The target was an ABM domain-containing protein from the Ustilaginaceae, a family of smut fungi. Its site combined a helical surface with neighbouring strands, offering both hydrophobic side chains and backbone groups available for hydrogen bonding.

Target sequence: MINLVYTLGIQAKRAAEADKIIEMLKRVAARANSDEEPDCHGYIPGRSRDDPNTTIVFEQYDNKGSDVATQKHRAGEDFQALMAQAKGLTTSIDMKFFDHV

Starting sequence of the 84-residue minibinder: ETALNAFLNAGPETAKELAKFLEEVIAKVEKDPKSVGPSDFLLVDMIAILIKKLAKDPSVDPKDVKKNKKLLKKLAKLIKKASQ

The two are predicted to dock like this:
């Protein structure tokens, strides 16, 4: 069984847009860390101390169906709302996939 | 610059602009499949959201929406193939 670890790095246009992103991420995280997403074992947003426009999310999903787990996560209303607003709020989004060690 | 970040910064707002953007990304992936990265999966999701929005807009020509859906399906297949 292979667990997927990945990071979602978000660069906001300005600190106010970062505030909006963080408010949405709190709701995304609440669902991801709940029984609604049983394949998600951690969804931890953090805001950079050095650059308030920068947010990172550390994410952990279980088993060989990791694309299935992320599909359920990505279908959530709050995640969809974040993605729909990303053009207005962000200058960049970075995703990196890692194998669990 | 990733295709996702190009979409976020100077990306398309109209159905016709989106079709042109999709054609450009498809062409890049076809020429350099190794350039495909994790963010391209999220790009597909964001474009799907935009297409859904455009489909609900009565001022948008349904033929343009259909073209965008076909192009997105092609891009998604190319990304999946390149990631294997």
């Amino acid at each position: 069984m292979i667990n997927l670890v990945y990071t979602l790095g978000i660069q906001a246009k300005r600190a106010a847009e970062a505030d909006k992103i963080i408010e949405m991420l709190k709701r995304v995280a609440a669902r991801a860390n709940s029984d609604e997403e049983p394949d998600c074992h951690g969804y931890i947003p953090g805001r950079s101390r050095d650059d308030p426009n920068t947010t990172i999310v550390f994410e952990q999903y279980d088993n060989k169906g990791s694309d299935v787990a992320t599909q359920k996560h990505r279908a959530g209303e709050d995640f969809q709302a974040l993605m729909a607003q990303a053009k207005g709020l962000t200058t960049s989004i970075d995703m990196k996939f890692f194998d669990h060690v | 610059e990733t295709a996702l970040n190009a979409f976020l910064n100077a990306g398309p707002e109209t159905a016709k602009e989106l079709a042109k953007f999709l054609e450009e990304v498809i062409a890049k992936v076809e020429k350099d499949p190794k350039s495909v990265g994790p963010s391209d999966f999220l790009l597909v999701d964001m474009i799907a959201i935009l297409i859904k929005k455009l489909a609900k807009d009565p001022s948008v020509d349904p033929k343009d929406v259909k073209k965008n859906k076909k192009l997105l399906k092609k891009l998604a297949k190319l990304i999946k193939k390149a990631s294997q």

The helical side of the site ran from target Arg74 through Phe79 and Met83 to Lys87, and the strand side included Thr91 to Phe97. The binder's first helix lay against target Lys87 and Thr91 to Ile93, while its third helix spanned the helical surface and reached target Met95 and Phe97. All structures and binding effects described here were computed predictions, not laboratory measurements. Each mutant was made from, and compared with, the best design so far, called the incumbent.

## Mutant 1: F41I

Phe41, in the binder's third helix, had no steady contact with the target. In this binder, F41I was predicted to boost binding, and it was carried forward. Ile41 packed against target Arg74, suggesting that the smaller, branched side chain fitted better beside the arginine's aliphatic stem.

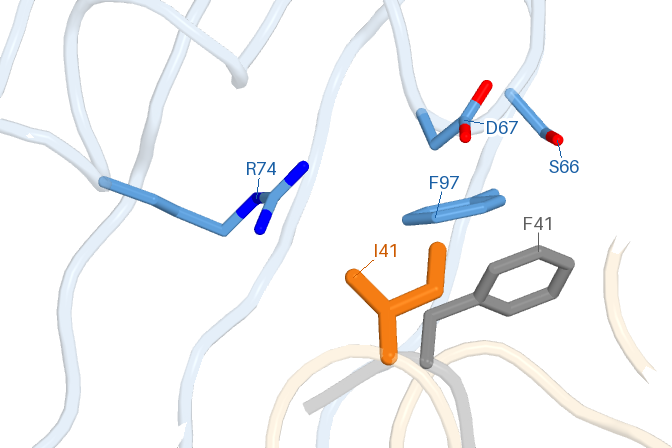
F41I near target Arg74 and Phe97, with the old side chain in gray, the new one in orange and target residues in blue. Dashes in these pictures mark polar contacts in a single prediction; a bond that most other predictions lack is treated as absent in the text.

## Mutant 2: L50E

Leu50, further along the third helix, also lacked a regular partner on the target. L50E was predicted to be roughly neutral for binding, and the incumbent stayed. Glu50 formed no lasting contact either, which probably explained why the added charge mattered little.

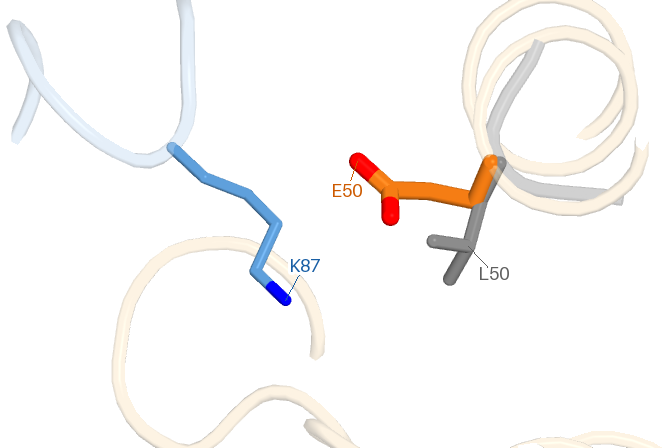
L50E beside target Lys87.

## Mutant 3: G11W/L42W/D45W

The backbone of binder loop residue Gly11 hydrogen-bonded to target Lys87. In the third helix, Leu42 rested on target Phe79 and Met95, and Asp45 formed a salt bridge with target Arg74. The computed effect on binding was strongly negative, and the mutant was discarded. No reliable complex emerged. Three tryptophans may have crowded the interface while removing the salt bridge, but their separate effects were unknown.

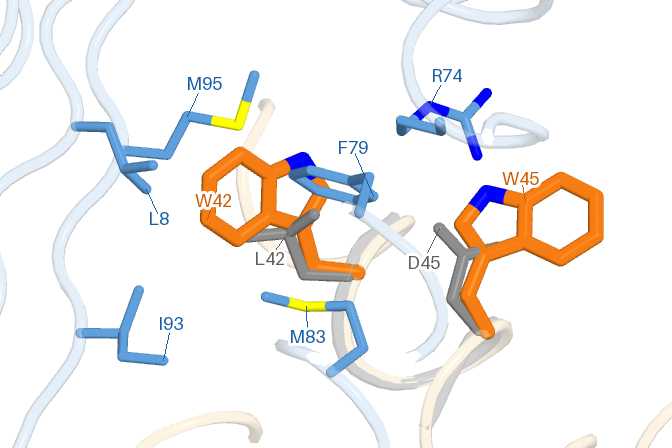
L42W and D45W laid onto the earlier pose, near target Arg74, Phe79, Met83 and Met95.

## Mutant 4: L4Y/D45T/M46Y

Leu4, in the first helix, touched target Ile93. In the third, Asp45 paired with target Arg74, and Met46 lay against target Met83 and Ala86. The sequence containing these mutations was predicted to bind far more loosely and was dropped. It could not be placed with confidence, perhaps because of the added aromatic bulk, the lost charge, or both.

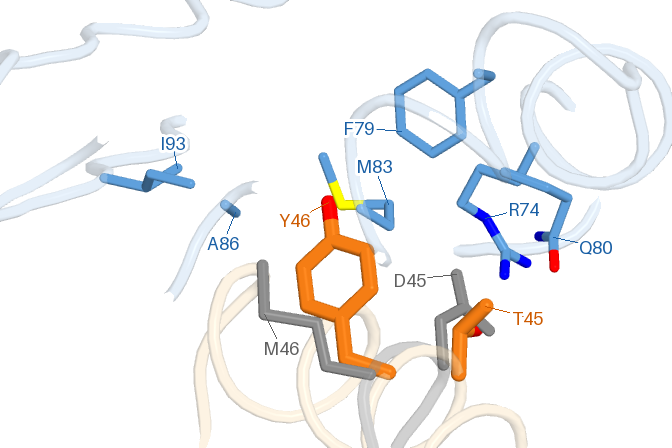
M46Y and D45T superimposed on the earlier pose, with target Arg74, Met83 and Ala86.

## Mutant 5: L4Q/L8Q/L42K

Binder Leu4 met target Ile93, and Leu42 met target Phe79 and Met95. Leu8, in the binder's first helix, sat among target Ala86, Lys87, Ser92 and Ile93. Together the mutations sharply reduced predicted binding and were rejected. No dependable pose remained, plausibly because polar side chains are costly to bury where leucines had been.

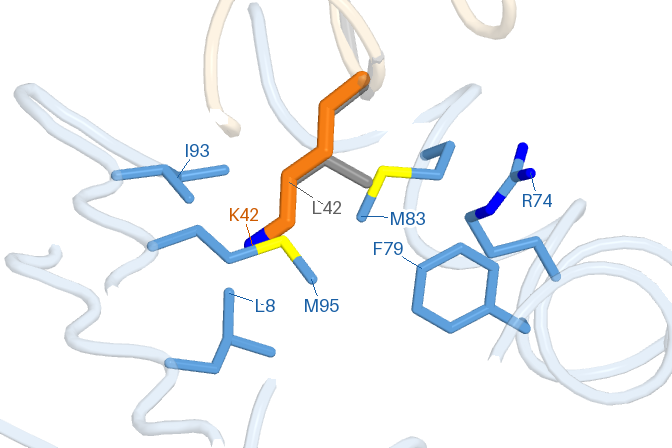
L42K laid onto the earlier pose, among target Phe79, Met83, Ile93 and Met95.

## Mutant 6: F7W

Phe7, in the first helix, leaned on target Lys87. Applied to this binder, F7W was predicted to be highly detrimental, so phenylalanine stayed. The binding geometry became uncertain. The larger indole may not have fitted the space that the phenyl ring occupied beside the lysine.

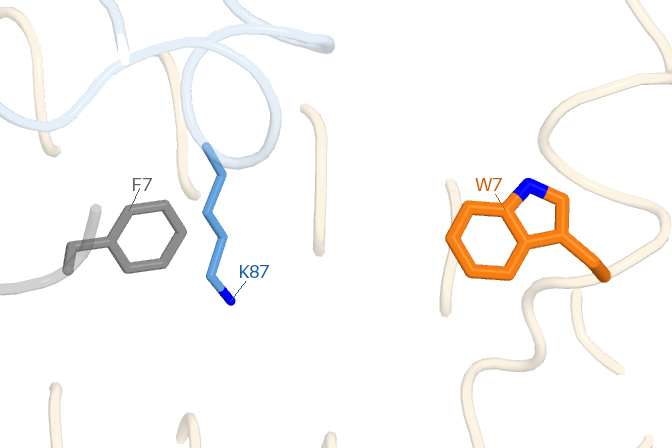
F7W superimposed on the earlier pose, next to target Lys87.

## Mutant 7: L4A

This mutation shortened binder Leu4, which packed against target Ile93. Its modelled effect on binding was strongly negative, and the incumbent stood. No trustworthy pose was found. With the surrounding residues as they were, the leucine may have helped seat the first helix.

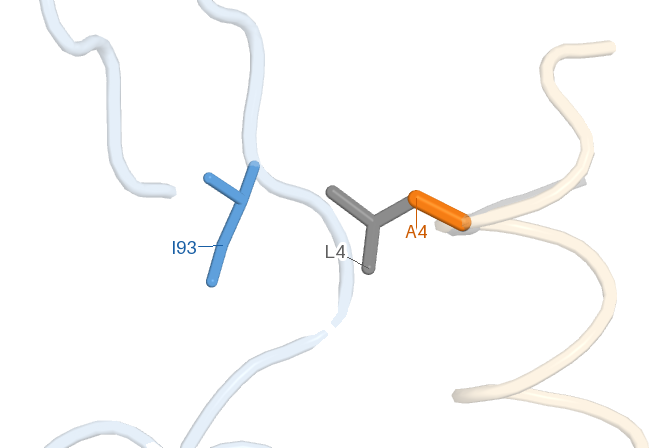
L4A laid onto the earlier pose, opposite target Ile93.

## Mutant 8: I41Y

Binder Ile41 lay against target Arg74. The sequence containing I41Y was expected to bind more loosely, and isoleucine was retained. Tyr41 contacted target Phe97 in place of the arginine. Since the original phenylalanine had also missed Arg74, aromatic rings seemed poorly shaped for that contact.

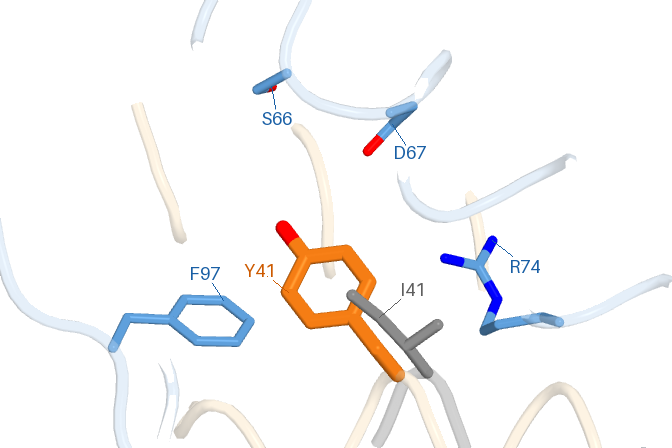
I41Y with target Ser66, Asp67, Arg74 and Phe97.

## Mutant 9: L8Q

Binder Leu8 bridged the target's helix, at Ala86 and Lys87, and its strand, at Ser92 and Ile93. In this binder, L8Q greatly reduced predicted binding and was not kept. The complex was no longer well defined, suggesting that this junction needed a nonpolar side chain. This mutation alone could have accounted for the result of mutant 5.

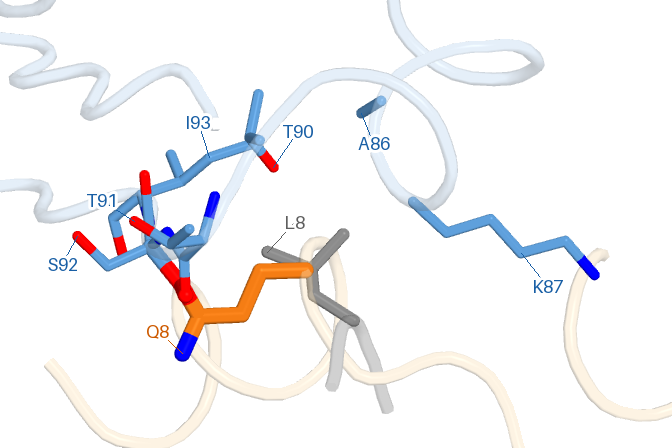
L8Q near target Ala86, Lys87, Ser92 and Ile93.

## Mutant 10: L4A/L8I/L50E

Binder Leu4 and Leu8 shared target Ile93, with the latter leucine also reaching target Ala86, Lys87 and Ser92. Binder Leu50 had no steady partner. The combination was predicted to be beneficial and became the incumbent.

Ile8 exchanged target Lys87 for Thr91, Ala4 made no lasting contact, and Glu50 grazed target Lys87. Binder Ser39 gained a hydrogen bond to the backbone of target Met95, while Met46 lost target Ala86. L4A had been very damaging alone and L50E neutral, so Ile8 may have repacked the junction in a way that made Leu4 dispensable. L8I was not tested separately, however.

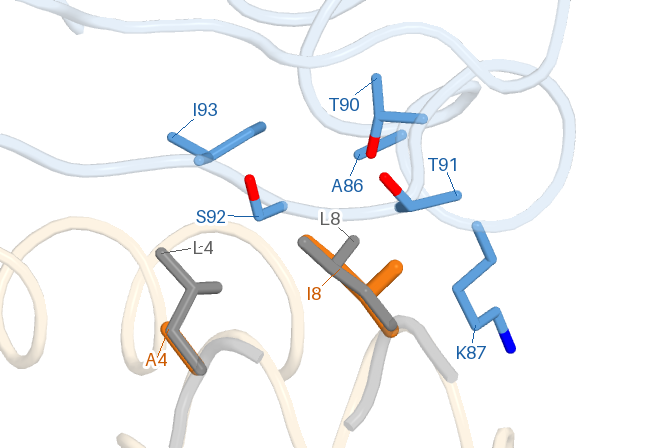
L8I and L4A near target Ala86, Lys87 and Thr91 to Ile93.

## Mutant 11: A4L/N9Q/P38K

In the first helix, Ala4 had no regular contact and Asn9 hydrogen-bonded to the backbone of target Thr91. Pro38, in the third, rested on target Met95 and Phe97. The predicted effect on binding was negative, and the incumbent remained.

Leu4 regained target Ile93 and Gln9 preserved the hydrogen bond, but Lys38 touched only target Phe97. Binder Ile41 lost target Arg74 and Phe97, Ser39 traded its bond to target Met95 for packing, and Met46 recovered target Ala86. Losses along the third helix may have outweighed the gains.

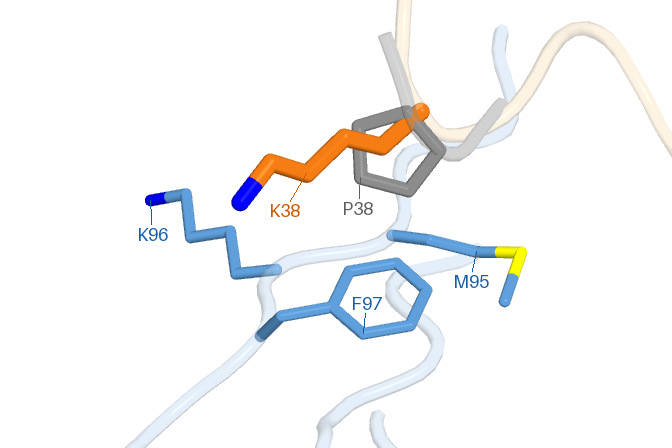
P38K, from the triple mutant, beside target Met95, Lys96 and Phe97.

## Mutant 12: P38K

Here only binder Pro38, seated on target Met95 and Phe97, was replaced. The sequence containing P38K was modelled as binding more loosely and was set aside. Lys38 lost target Met95, and binder Ile41 lost target Phe97. A flexible, charged chain was apparently a poor substitute for the compact ring.

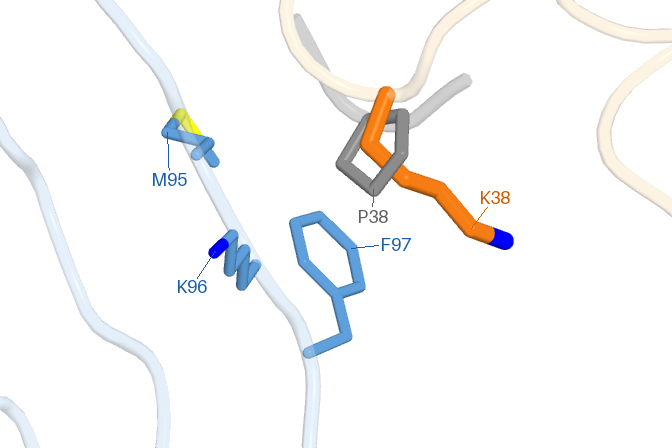
P38K alone, with target Met95, Lys96 and Phe97.

## Mutant 13: A10L

Ala10, in the first helix, made no sustained contact with the target. In this binder, A10L was predicted to reduce binding severely, so alanine stayed. No reliable pose resulted, and the contacts did not explain why. The larger side chain might have disturbed the binder's own packing.

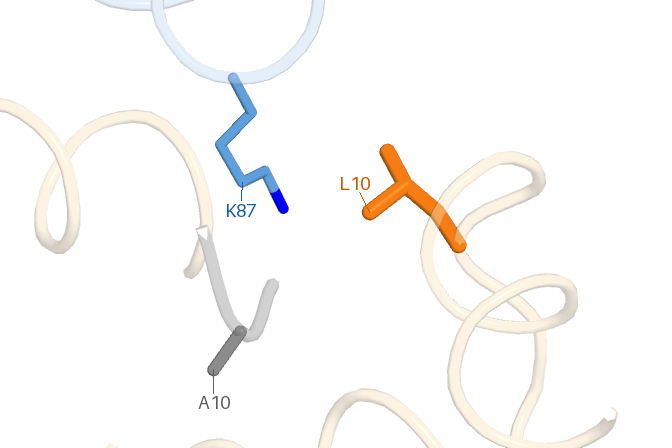
A10L laid onto the earlier pose, near target Lys87.

## Mutant 14: I8V/P38I/D45Y

Binder Ile8 touched target Ala86 and Thr91 to Ile93, Pro38 covered target Met95 and Phe97, and Asp45 paired with target Arg74. The mutations were predicted to be detrimental and were not adopted.

Val8 lost target Ser92 and Ile93 while gaining Lys87. Ile38 met target Tyr6, Met95 and Lys96, and Tyr45 packed against the arginine without a salt bridge. Binder Ile41 and Leu42 lost target Phe97 and Phe79, respectively. New contacts, including hydrogen bonds from binder Ser39 to target Asp94 and from binder Lys53 to the backbone of target Ala84, apparently did not compensate. No single mutation could be blamed.

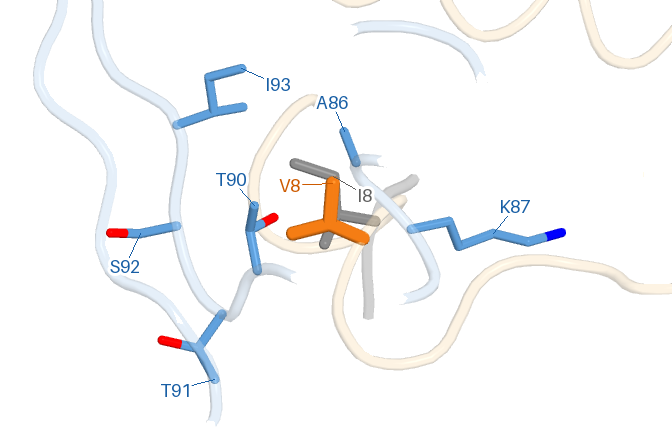
I8V among target Ala86, Lys87 and Thr91 to Ile93.

## Mutant 15: P12D/E13L/V25T

Binder loop residue Pro12 only brushed target Lys87, while neighbouring Glu13 and second-helix Val25 had no steady target contact. The computed effect on binding was positive, and all three mutations were carried forward.

Asp12 and Thr25 had no regular partners, and Leu13 lightly touched target Lys87. The backbones of binder Phe7 and Gly11, however, gained hydrogen bonds to that lysine. The altered loop may have presented its carbonyls more favourably, although no mutation's contribution was isolated.

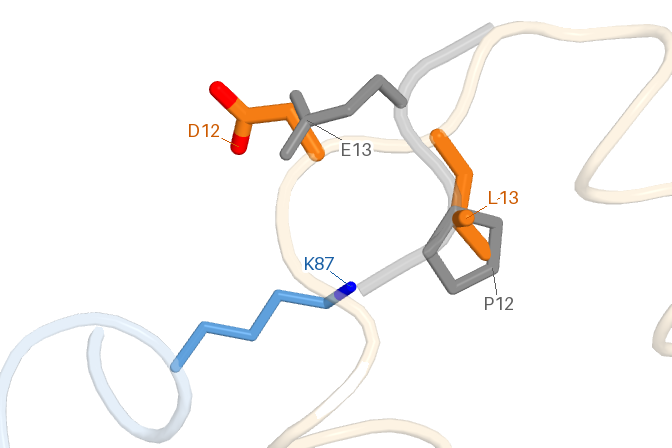
P12D and E13L near target Lys87, with the old binder laid onto the new pose.

## Mutant 16: P38L

Binder Pro38 now contacted target Met95, Lys96 and Phe97. The sequence containing P38L was predicted to bind more loosely, and proline was retained. Leu38 kept those partners and added target Tyr6, but binder Ile41 lost target Phe97. Extra reach seemingly could not replace the fit or rigidity of proline.

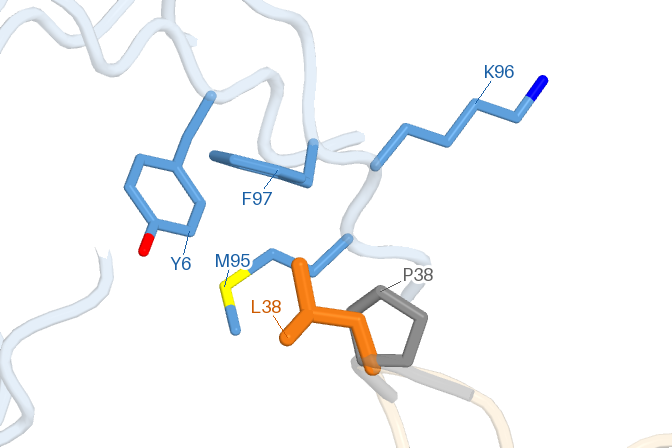
P38L with target Tyr6, Met95, Lys96 and Phe97.

## Mutant 17: A6K/N9Q/P38K

In the first helix, Ala6 had no lasting contact and Asn9 bonded to the backbone of target Thr91. Binder Pro38 lay along target Met95 to Phe97. Together the mutations reduced predicted binding and were discarded. Binder Lys6 found no partner, Gln9 kept the bond, Lys38 lost target Lys96, and Ile8 lost target Ala86. Given mutant 12, P38K probably contributed.

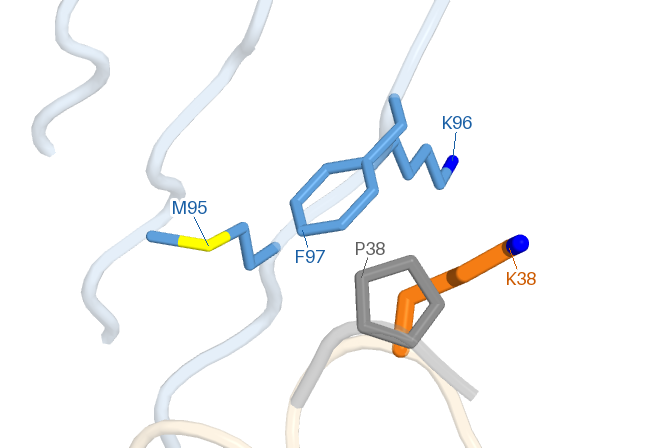
P38K, within this combination, facing target Met95, Lys96 and Phe97.

## Mutant 18: P38K

Binder Pro38, against target Met95, Lys96 and Phe97, was replaced alone in the current incumbent. P38K was again predicted to be detrimental and was rejected. Lys38 retained only target Phe97, which binder Ile41 no longer reached. The preference for proline thus appeared to survive the changes to the loop.

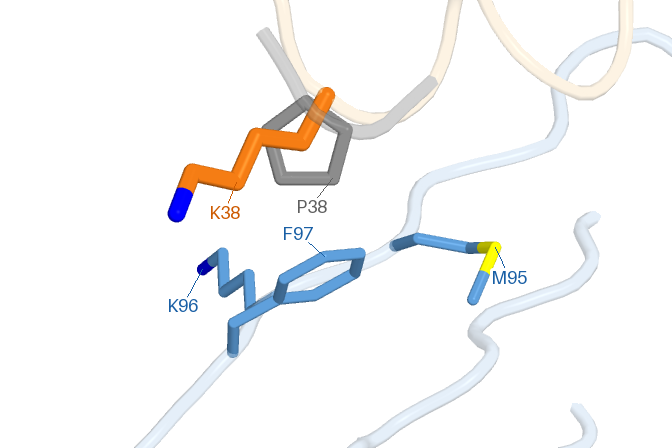
The single mutation P38K near target Met95, Lys96 and Phe97.

## Mutant 19: F7Y/L13F/M46I

Binder Phe7 engaged target Lys87 through packing and a backbone hydrogen bond, Leu13 grazed the same lysine, and Met46 rested on target Met83. The modelled effect on binding was negative, and the incumbent stood. Each new residue kept its predecessor's contacts, but binder Ile8 lost target Ser92 and Pro38 lost target Lys96. This suggested a small shift along the strand, which could not be traced to one mutation.

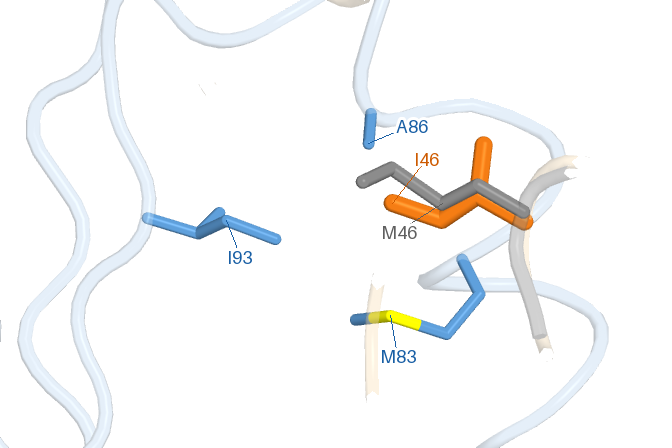
M46I with target Met83, Ala86 and Ile93.

## The resulting design and its site

The best design was mutant 15, which carried L4A/L8I/P12D/E13L/V25T/F41I/L50E. It was predicted to bind far better than the starting design, and its interface was modelled with confidence.

Final sequence: ETAANAFINAGDLTAKELAKFLEETIAKVEKDPKSVGPSDILLVDMIAIEIKKLAKDPSVDPKDVKKNKKLLKKLAKLIKKASQ

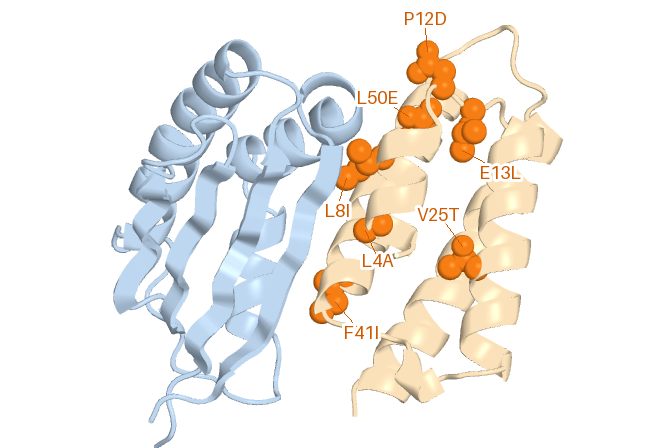
The final complex, with the target in pale blue, the binder in pale orange and side chains that differ from the start as orange spheres.

On the binder's first helix, the predictions favoured an aliphatic residue at position 8, isoleucine in the best design, between target Ala86 and the strand. Beside it, Asn5 and Asn9 hydrogen-bonded to the backbone of target Ile93 and Thr91. Target Lys87 was held by packing against binder Phe7 and by the backbones of Phe7 and Gly11.

On the third helix, they favoured proline at 38 against target Met95 to Phe97, and isoleucine at 41 against target Arg74 and Phe97. The best design also had Ser39 bonded to the backbone of target Met95, an acidic Asp45 opposite target Arg74, and nonpolar Leu42, Met46 and Ile49 around target Met83.

The predictions disfavoured glutamine at binder position 8, tryptophan at 7, leucine at 10, lysine or leucine at 38, and aromatic rings at 41. Bulky or charged replacements at 42, 45 and 46 also fared poorly, though only combinations were tested. Shortening Leu4 to alanine was disfavoured alone and was tolerated only alongside L8I and L50E.